# Shaping a minibinder against a PIN domain

The starting design is a helical minibinder of 73 residues, and its target is a PIN domain-containing protein from Pseudomonadota.

Starting design: MKARLKKRLERMIKNGKYSRYEVIALASEVYEETGDLEPFKEFIKNYQKGSDEEQKKSLIKLLKRLLKELESK

Target: MRYLLDSNIFIQSANLEYRHRFCANFWKLLVELHHQGLVYSIQAVEKEINNKKDDLSAWIAQLPQGFFLDELQAQLEYANIIGWSVGEAQYTDAAKNEFAQGNKADAWLVALAKREGMGIITHETYDPNIKKRIKIPNACRAAGVTVVPFYPFLASIAQGNFDINHNGVTDHLQQ

Structure prediction before any mutation:
Amino acid sequence: MRYLLDSNIFIQSANLEYRHRFCANFWKLLVELHHQGLVYSIQAVEKEINNKKDDLSAWIAQLPQGFFLDELQAQLEYANIIGWSVGEAQYTDAAKNEFAQGNKADAWLVALAKREGMGIITHETYDPNIKKRIKIPNACRAAGVTVVPFYPFLASIAQGNFDINHNGVTDHLQQ
Amino acid sequence: MKARLKKRLERMIKNGKYSRYEVIALASEVYEETGDLEPFKEFIKNYQKGSDEEQKKSLIKLLKRLLKELESK
């Protein structure tokens, strides 16, 4: 199975655990996982990251062409996931309206993952009680999209100093 | 089903009171009725990349386009 990375995978890694200055191998691992055909993101995520002109946005500019997929091809799936939110009693009108903002990546991530049969890697967790925000895992459950937590994913495909665990990569691709 | 969708579109256009998610969901319902995705394709390109004001203008255009779609064959 191929995976889409949400915005917070990049932003949290760059600001907290895997800063470029002392964790260069982590960022090289992400590029290599893409070359293996395992990880991608979407252009809406790239745009969110580029709102800040920082080291992360500079690194994003160096990524291979095709790392950020064009989610506009998933426009029908996008309309369907927004349509699902209308009938949901759990969420406030404000939460539904925020989820439906054209430049917000969350709904587009779910839409493209659904269209392409991809999973989503995120730090967000499913929350059956949240009202003020539609979280990615909650929308994924409605769409039948697989959600994977980042650190368990990383543990399955990395070893040592962020070298590829090729058995882990093969197991994911053969799913 | 056309008549119900048409009345909803007319009301939204007349009073100007609607949420983004309502308009996008209604576009899906109109697509199911007409089989024509072209109004949504035209809308979504500008909507995704636009500022908040540009997104609001795109929603108004979409509402009018959807009503026109239901009035024609």

Binder helix 2 lies along the target's helical surface from L76 to N97. Helix 3 covers target E71 to A79 and W108, while helices 3 and 4 both reach the target's loop around G102. Every structure and binding effect here is computed, not measured.

Each mutant is compared with the parent, the best design so far. Mutations always refer to the binder.

## Helix 3 and the target loop

Q: I44 nestles against target L72, Q75, Y78 and W108, and Y47 hydrogen-bonds to the target A100 backbone. Should I prioritize I44L with Y47F?

A: No, predicted binding falls sharply, and no reliable complex emerges. Leucine branches differently and phenylalanine lacks the hydroxyl, so either could be responsible.

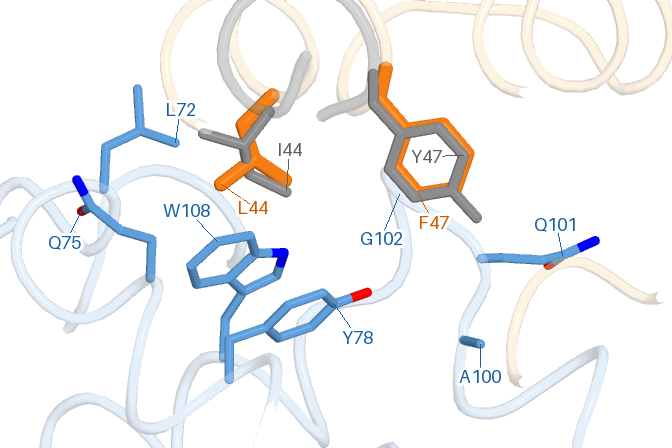
I44L and Y47F near target L72, Y78, A100 and W108, with old side chains gray, new ones orange and target residues blue. Only one of the repeated predictions is pictured each time, with dashes for its possible hydrogen bonds; the text counts only contacts that most of the models share.

Q: K41 grazes target Q75, I44 sits against W108, Q48 hydrogen-bonds to E71, and Q55 to the G102 backbone. Is K41R, I44F, Q48K and Q55L an improvement?

A: No, it is a large predicted regression, with no dependable placement. Phenylalanine may crowd its site, and leucine's side chain cannot hydrogen-bond.

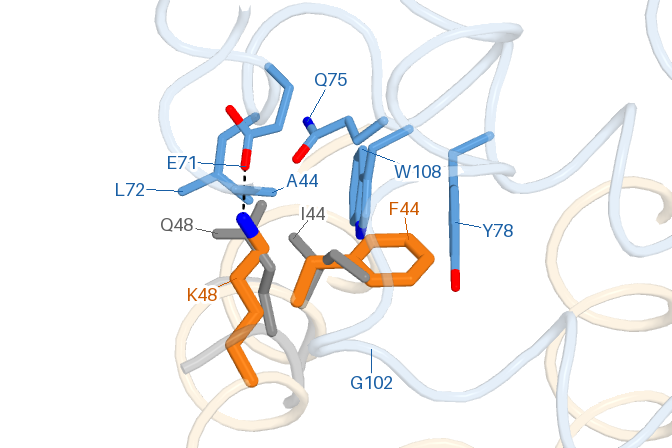
Q48K and I44F near target E71, L72, Y78 and W108.

Q: Y47 and Q55 both hydrogen-bond to the target backbone, at A100 and G102. How does binding shift with Y47K and Q55Y?

A: It shifts far downward in the prediction, and the docking is uncertain. The new side chains may be the wrong shape to reach those backbone groups.

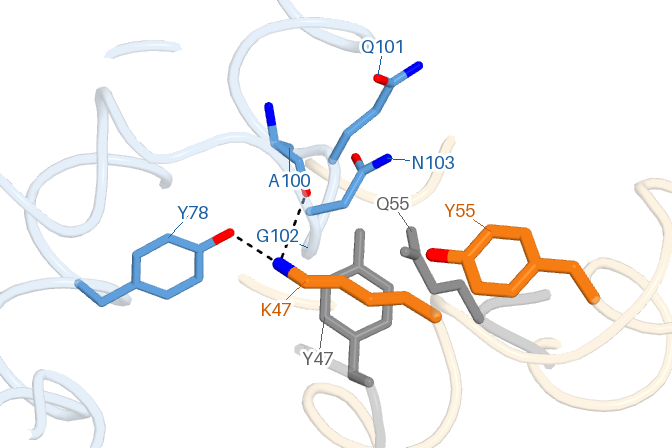
Y47K and Q55Y near target A100, Q101 and G102.

## Helix 2 and its neighbours

Q: Y21 lies on target V86, D93, K96 and N97, A25 skims G83 and V86, Q48 bonds to E71, and Q55 to G102. Do Y21A, A25Q, Q48T and Q55S disrupt association?

A: Yes, severely, in a prediction that yields no convincing complex. Losing the ring and shortening both glutamines probably leaves gaps.

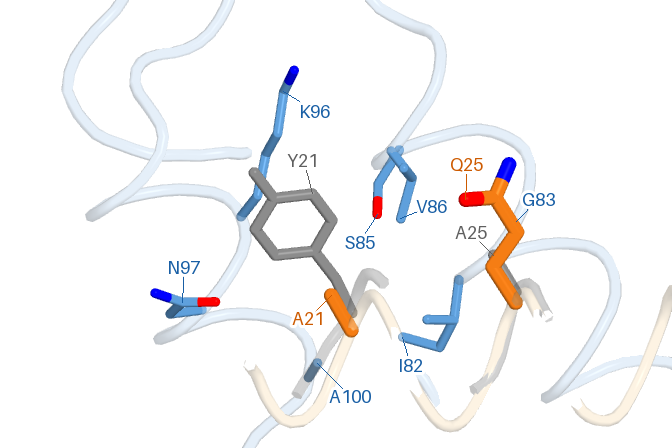
Y21A and A25Q near target G83, V86, K96 and N97.

Q: I24 rests on target A79 and I82. Does I24L hold on more tightly?

A: Seemingly not; its modelled grip loosens. L24 keeps I82 but loses A79, and a new hydrogen bond from binder S28 to target N80 does not compensate. Isoleucine's branch near the backbone probably fits this surface better.

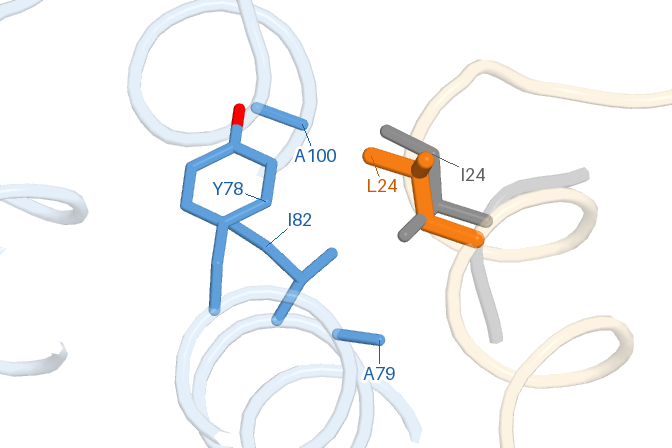
I24L near target A79 and I82.

Q: R20 lies along target N97 and Q101, and Y31 leans on L76. Any binding benefit from R20Y with Y31V?

A: None. The pair is a major predicted liability, with no trustworthy pose. Tyrosine lacks arginine's charge and flexibility, and valine may fall short of target L76.

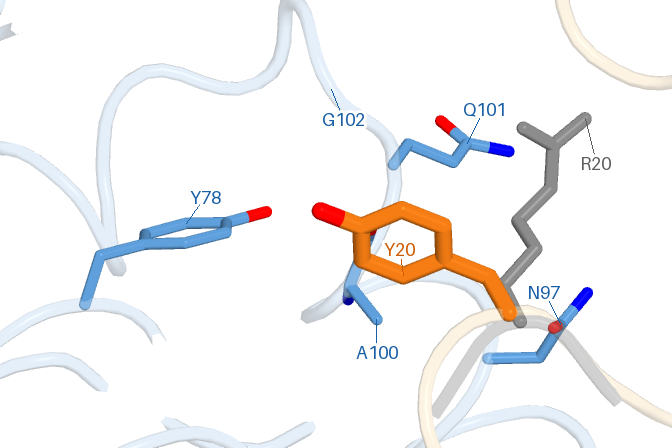
R20Y, laid onto the parent's pose, near target N97, A100 and Q101.

Q: Y21 covers target V86, S28 brushes A79 and N80, F40 meets Q75 and A79, and Y47 bonds to A100. Should I prioritize Y21R, S28R, F40T and Y47D?

A: No, computed binding drops steeply, and the binder finds no clear position. Trading aromatic rings for polar or charged groups likely strips away packing surface.

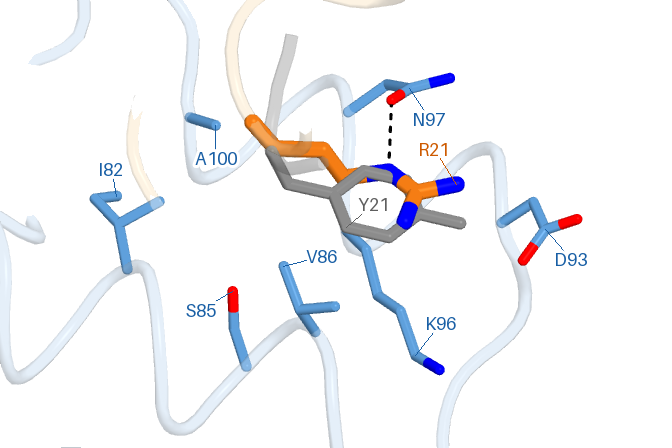
Y21R near target V86, D93, K96 and N97.

Q: Y21 bonds to target D93, S28 is close to N80, I44 contacts Y78 and W108, and Y47 lines the loop. Is Y21F, S28G, I44F and Y47I an improvement?

A: No, it is a large predicted regression without a reliable structure. Crowding at 44, ring loss at 47 or a helix loosened by glycine could each contribute.

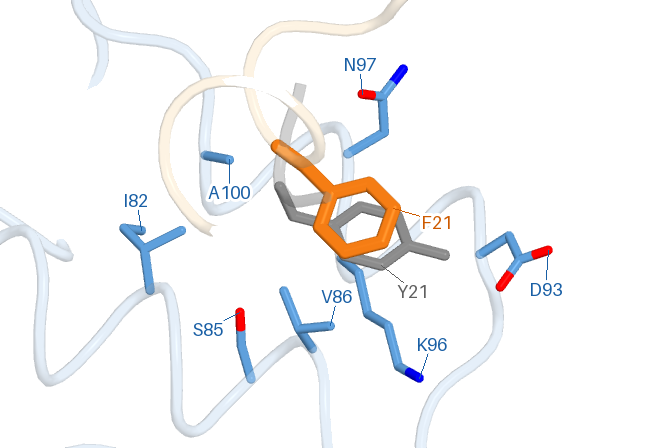
Y21F near target V86, D93, K96 and N97.

Q: E32, in helix 2, makes no lasting contact with the target. How does binding shift with E32K?

A: It shifts upward in the prediction, and this mutant becomes the parent. K32 makes no lasting contact either, so contacts do not explain the gain. Long-range electrostatics is one possibility.

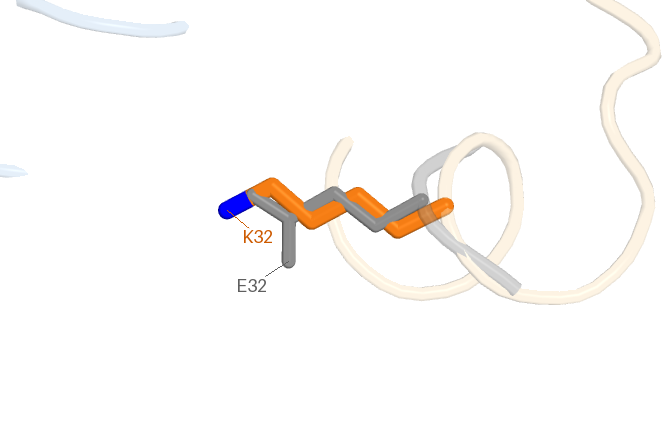
E32K, with no target residue close enough to draw.

## Around target N97 and W108

Q: R20 hydrogen-bonds through the backbone to target N97 and lies against N97 and Q101. Does R20E disrupt association?

A: Yes, the model shows severe disruption and no settled pose. This lone mutation suggests that arginine's length, positive charge or both matter here.

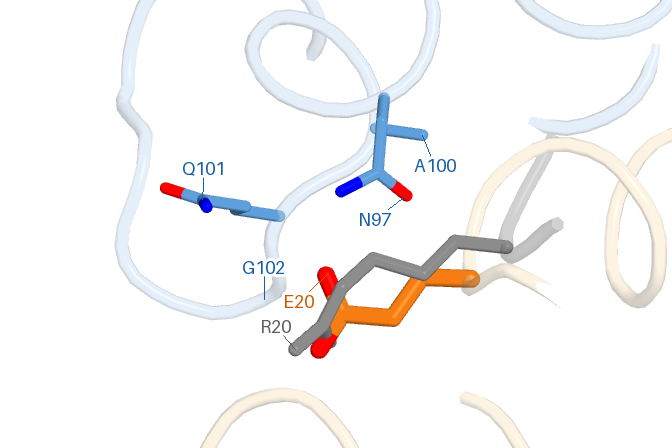
R20E near target N97, A100 and Q101.

Q: R20 reaches target N97 and Q101, while I44 sits among L72, Q75, Y78 and W108. Does R20Q with I44Y hold on more tightly?

A: Seemingly not; its predicted grip loosens greatly. Q20 keeps N97 but loses Q101, and Y44 loses L72 and Y78. Binder Q48 also leaves target L72 and W108, suggesting that the bulky ring displaces helix 3.

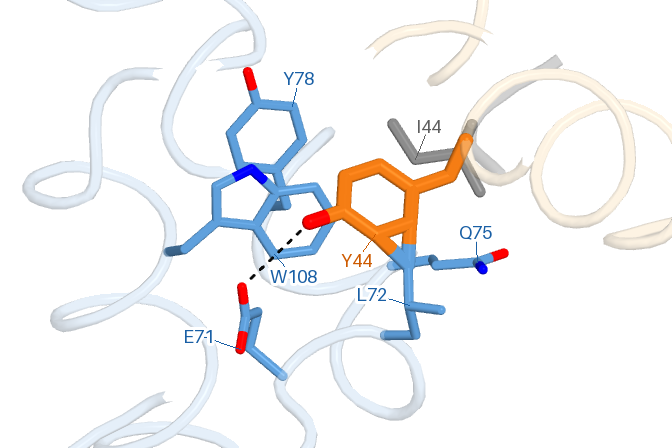
I44Y near target L72, Q75, Y78 and W108.

Q: Y21 hydrogen-bonds to target D93, and Y47 to the A100 backbone. Any binding benefit from Y21F with Y47F?

A: None; this is a large predicted liability. Both bonds vanish, although F21 keeps its packing. F47 retains only target G102, and binder Q55 loses its bond there, so the hold on the loop may be weaker. Binder S19 also loses a bond to target D93.

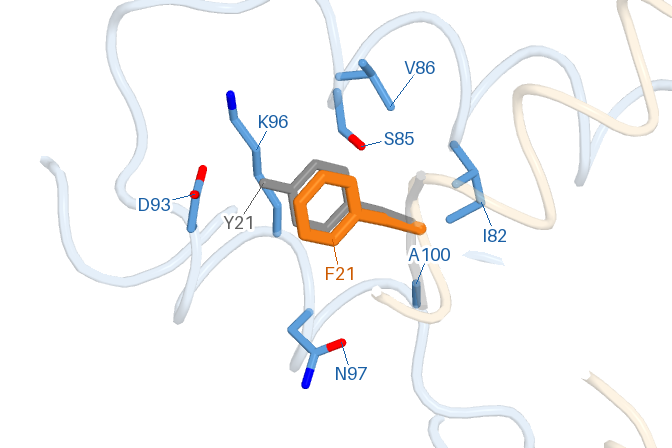
Y21F near target V86, D93, K96 and N97.

## Helix 3 and target E71

Q: K41 touches target Q75, and Q48 hydrogen-bonds to E71. Should I prioritize K41E with Q48K?

A: Yes, predicted binding rises, and this is the new parent. E41 still touches target Q75, K48 forms a salt bridge with E71, and binder L37 gains contact with target L76. The bridge is a plausible cause, though it is not isolated, and Q48K also appeared in an earlier losing combination.

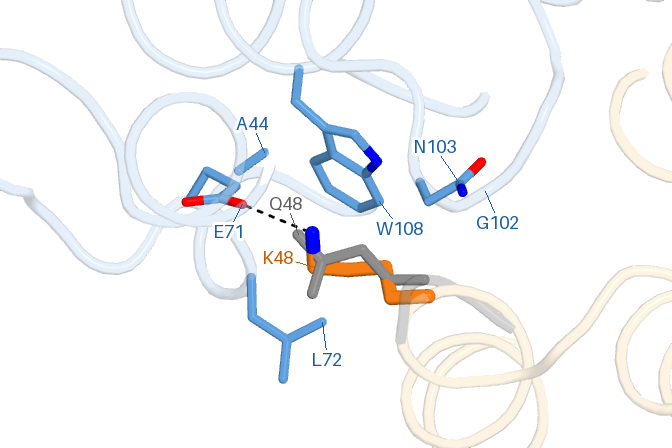
Q48K near target E71, L72 and W108.

Q: Y21 lies on target V86, Y31 on L76 and F40 on Q75 and A79, while K48 pairs with E71. Is Y21M, Y31L, F40E and K48Q an improvement?

A: No, it is a large predicted regression with no credible docking. The aromatic packing and the salt bridge are removed together, so their roles cannot be separated.

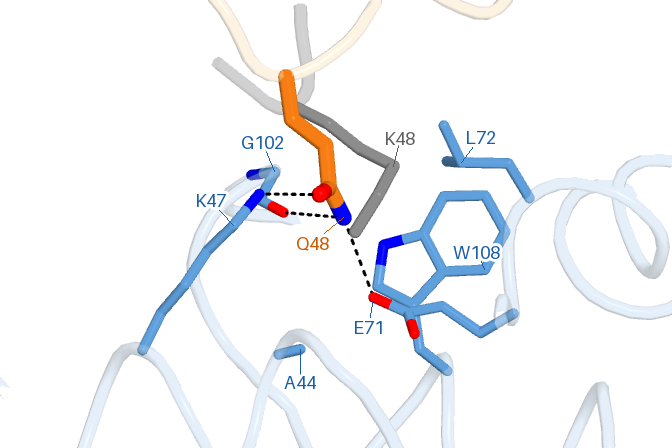
K48Q near target E71, L72 and W108.

Q: E38 has no regular target partner, and Y47 bonds to the target A100 backbone. How does binding shift with E38D and Y47F?

A: It shifts downward in the model. D38 still has no partner, and F47 keeps target Q101 and G102 but loses the bond. The missing hydroxyl is the likelier cause, though aspartate also suits helices less well.

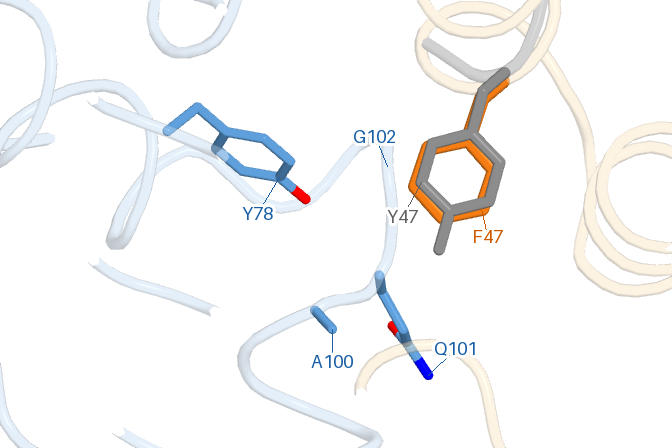
Y47F near target A100, Q101 and G102.

## Across helices 2, 3 and 4

Q: Y21 bonds to target D93, A25 skims G83 and V86, L37 touches L76, and K56 has no steady partner. Do Y21F, A25G, L37A and K56Y disrupt association?

A: No, they are predicted to promote it, and all are carried forward. F21 keeps its packing without the D93 bond, G25 lightly meets target I82, G83 and V86, and A37 still touches L76. Y56 gains a hydrogen bond to target N97, and binder Q55 gains one to N103. These may outweigh the losses, which include binder Y47 against target Q101 and K48 against L72, but no single mutation can be credited.

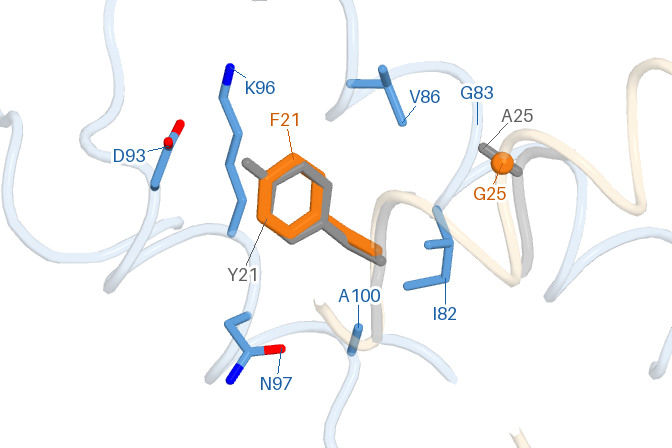
Y21F and A25G near target G83, V86, D93 and N97.

Q: I24 contacts target A79 and I82, S28 now bonds to N80, Y31 leans on L76, and K45 on L72. Does the mutant with I24L, S28L, Y31F and K45R hold on more tightly?

A: Seemingly not; its computed grip loosens. L24 again loses target A79, and L28 touches A79 but cannot bond to N80. R45 keeps target L72, while F31 and binder A37 both leave L76. I24L, unfavorable on its own, probably contributes.

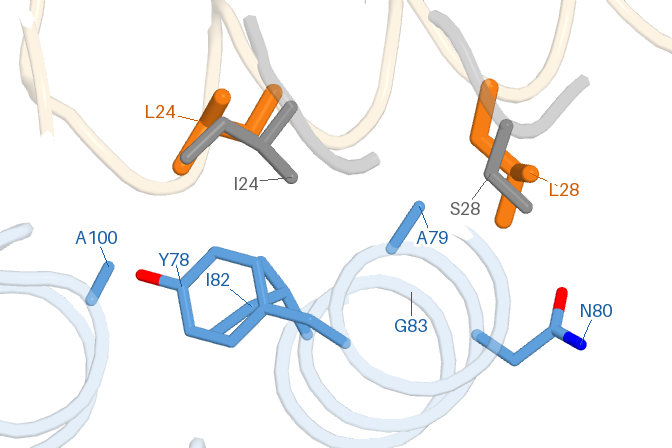
I24L and S28L near target A79, N80 and I82.

## The whole interface

The best design carries Y21F, A25G, E32K, L37A, K41E, Q48K and K56Y. It is predicted to bind far better than the start, with a confidently modelled interface.

Final design: MKARLKKRLERMIKNGKYSRFEVIGLASEVYKETGDAEPFEEFIKNYKKGSDEEQYKSLIKLLKRLLKELESK

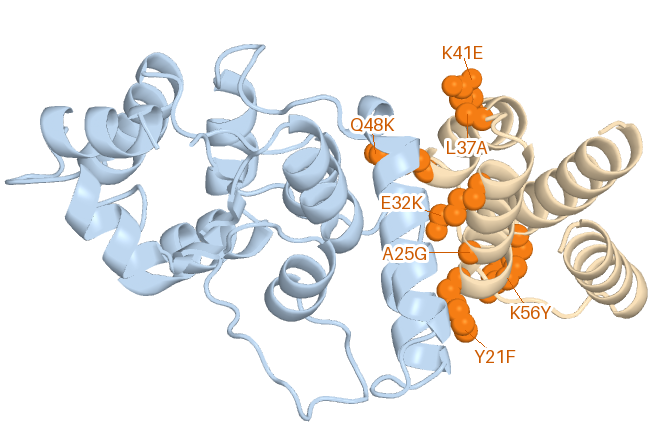
The final complex, with the target pale blue, the binder pale orange and side chains that differ from the start as orange spheres.

On the target's helices, the predictions favor closely fitted nonpolar side chains. Binder I24 suits target A79 and I82, and I44 suits L72, Q75, Y78 and W108. They also favor rings at binder 21, 31 and 40, with the hydroxyl at 21 dispensable in the final combination.

Around this core, they favor polar partners: R20 and Y56 for target N97, S28 for N80, Y47 and Q55 for the stretch from A100 to N103, and K48 for E71, even though target K47 is nearby. Lysine at binder 32 is favored without direct contact.

The clearest things to avoid are leucine at 24 and glutamate at 20, each tested alone. Every mutant that replaces I44 or Y47 is also predicted to bind worse, although those mutations always come with others.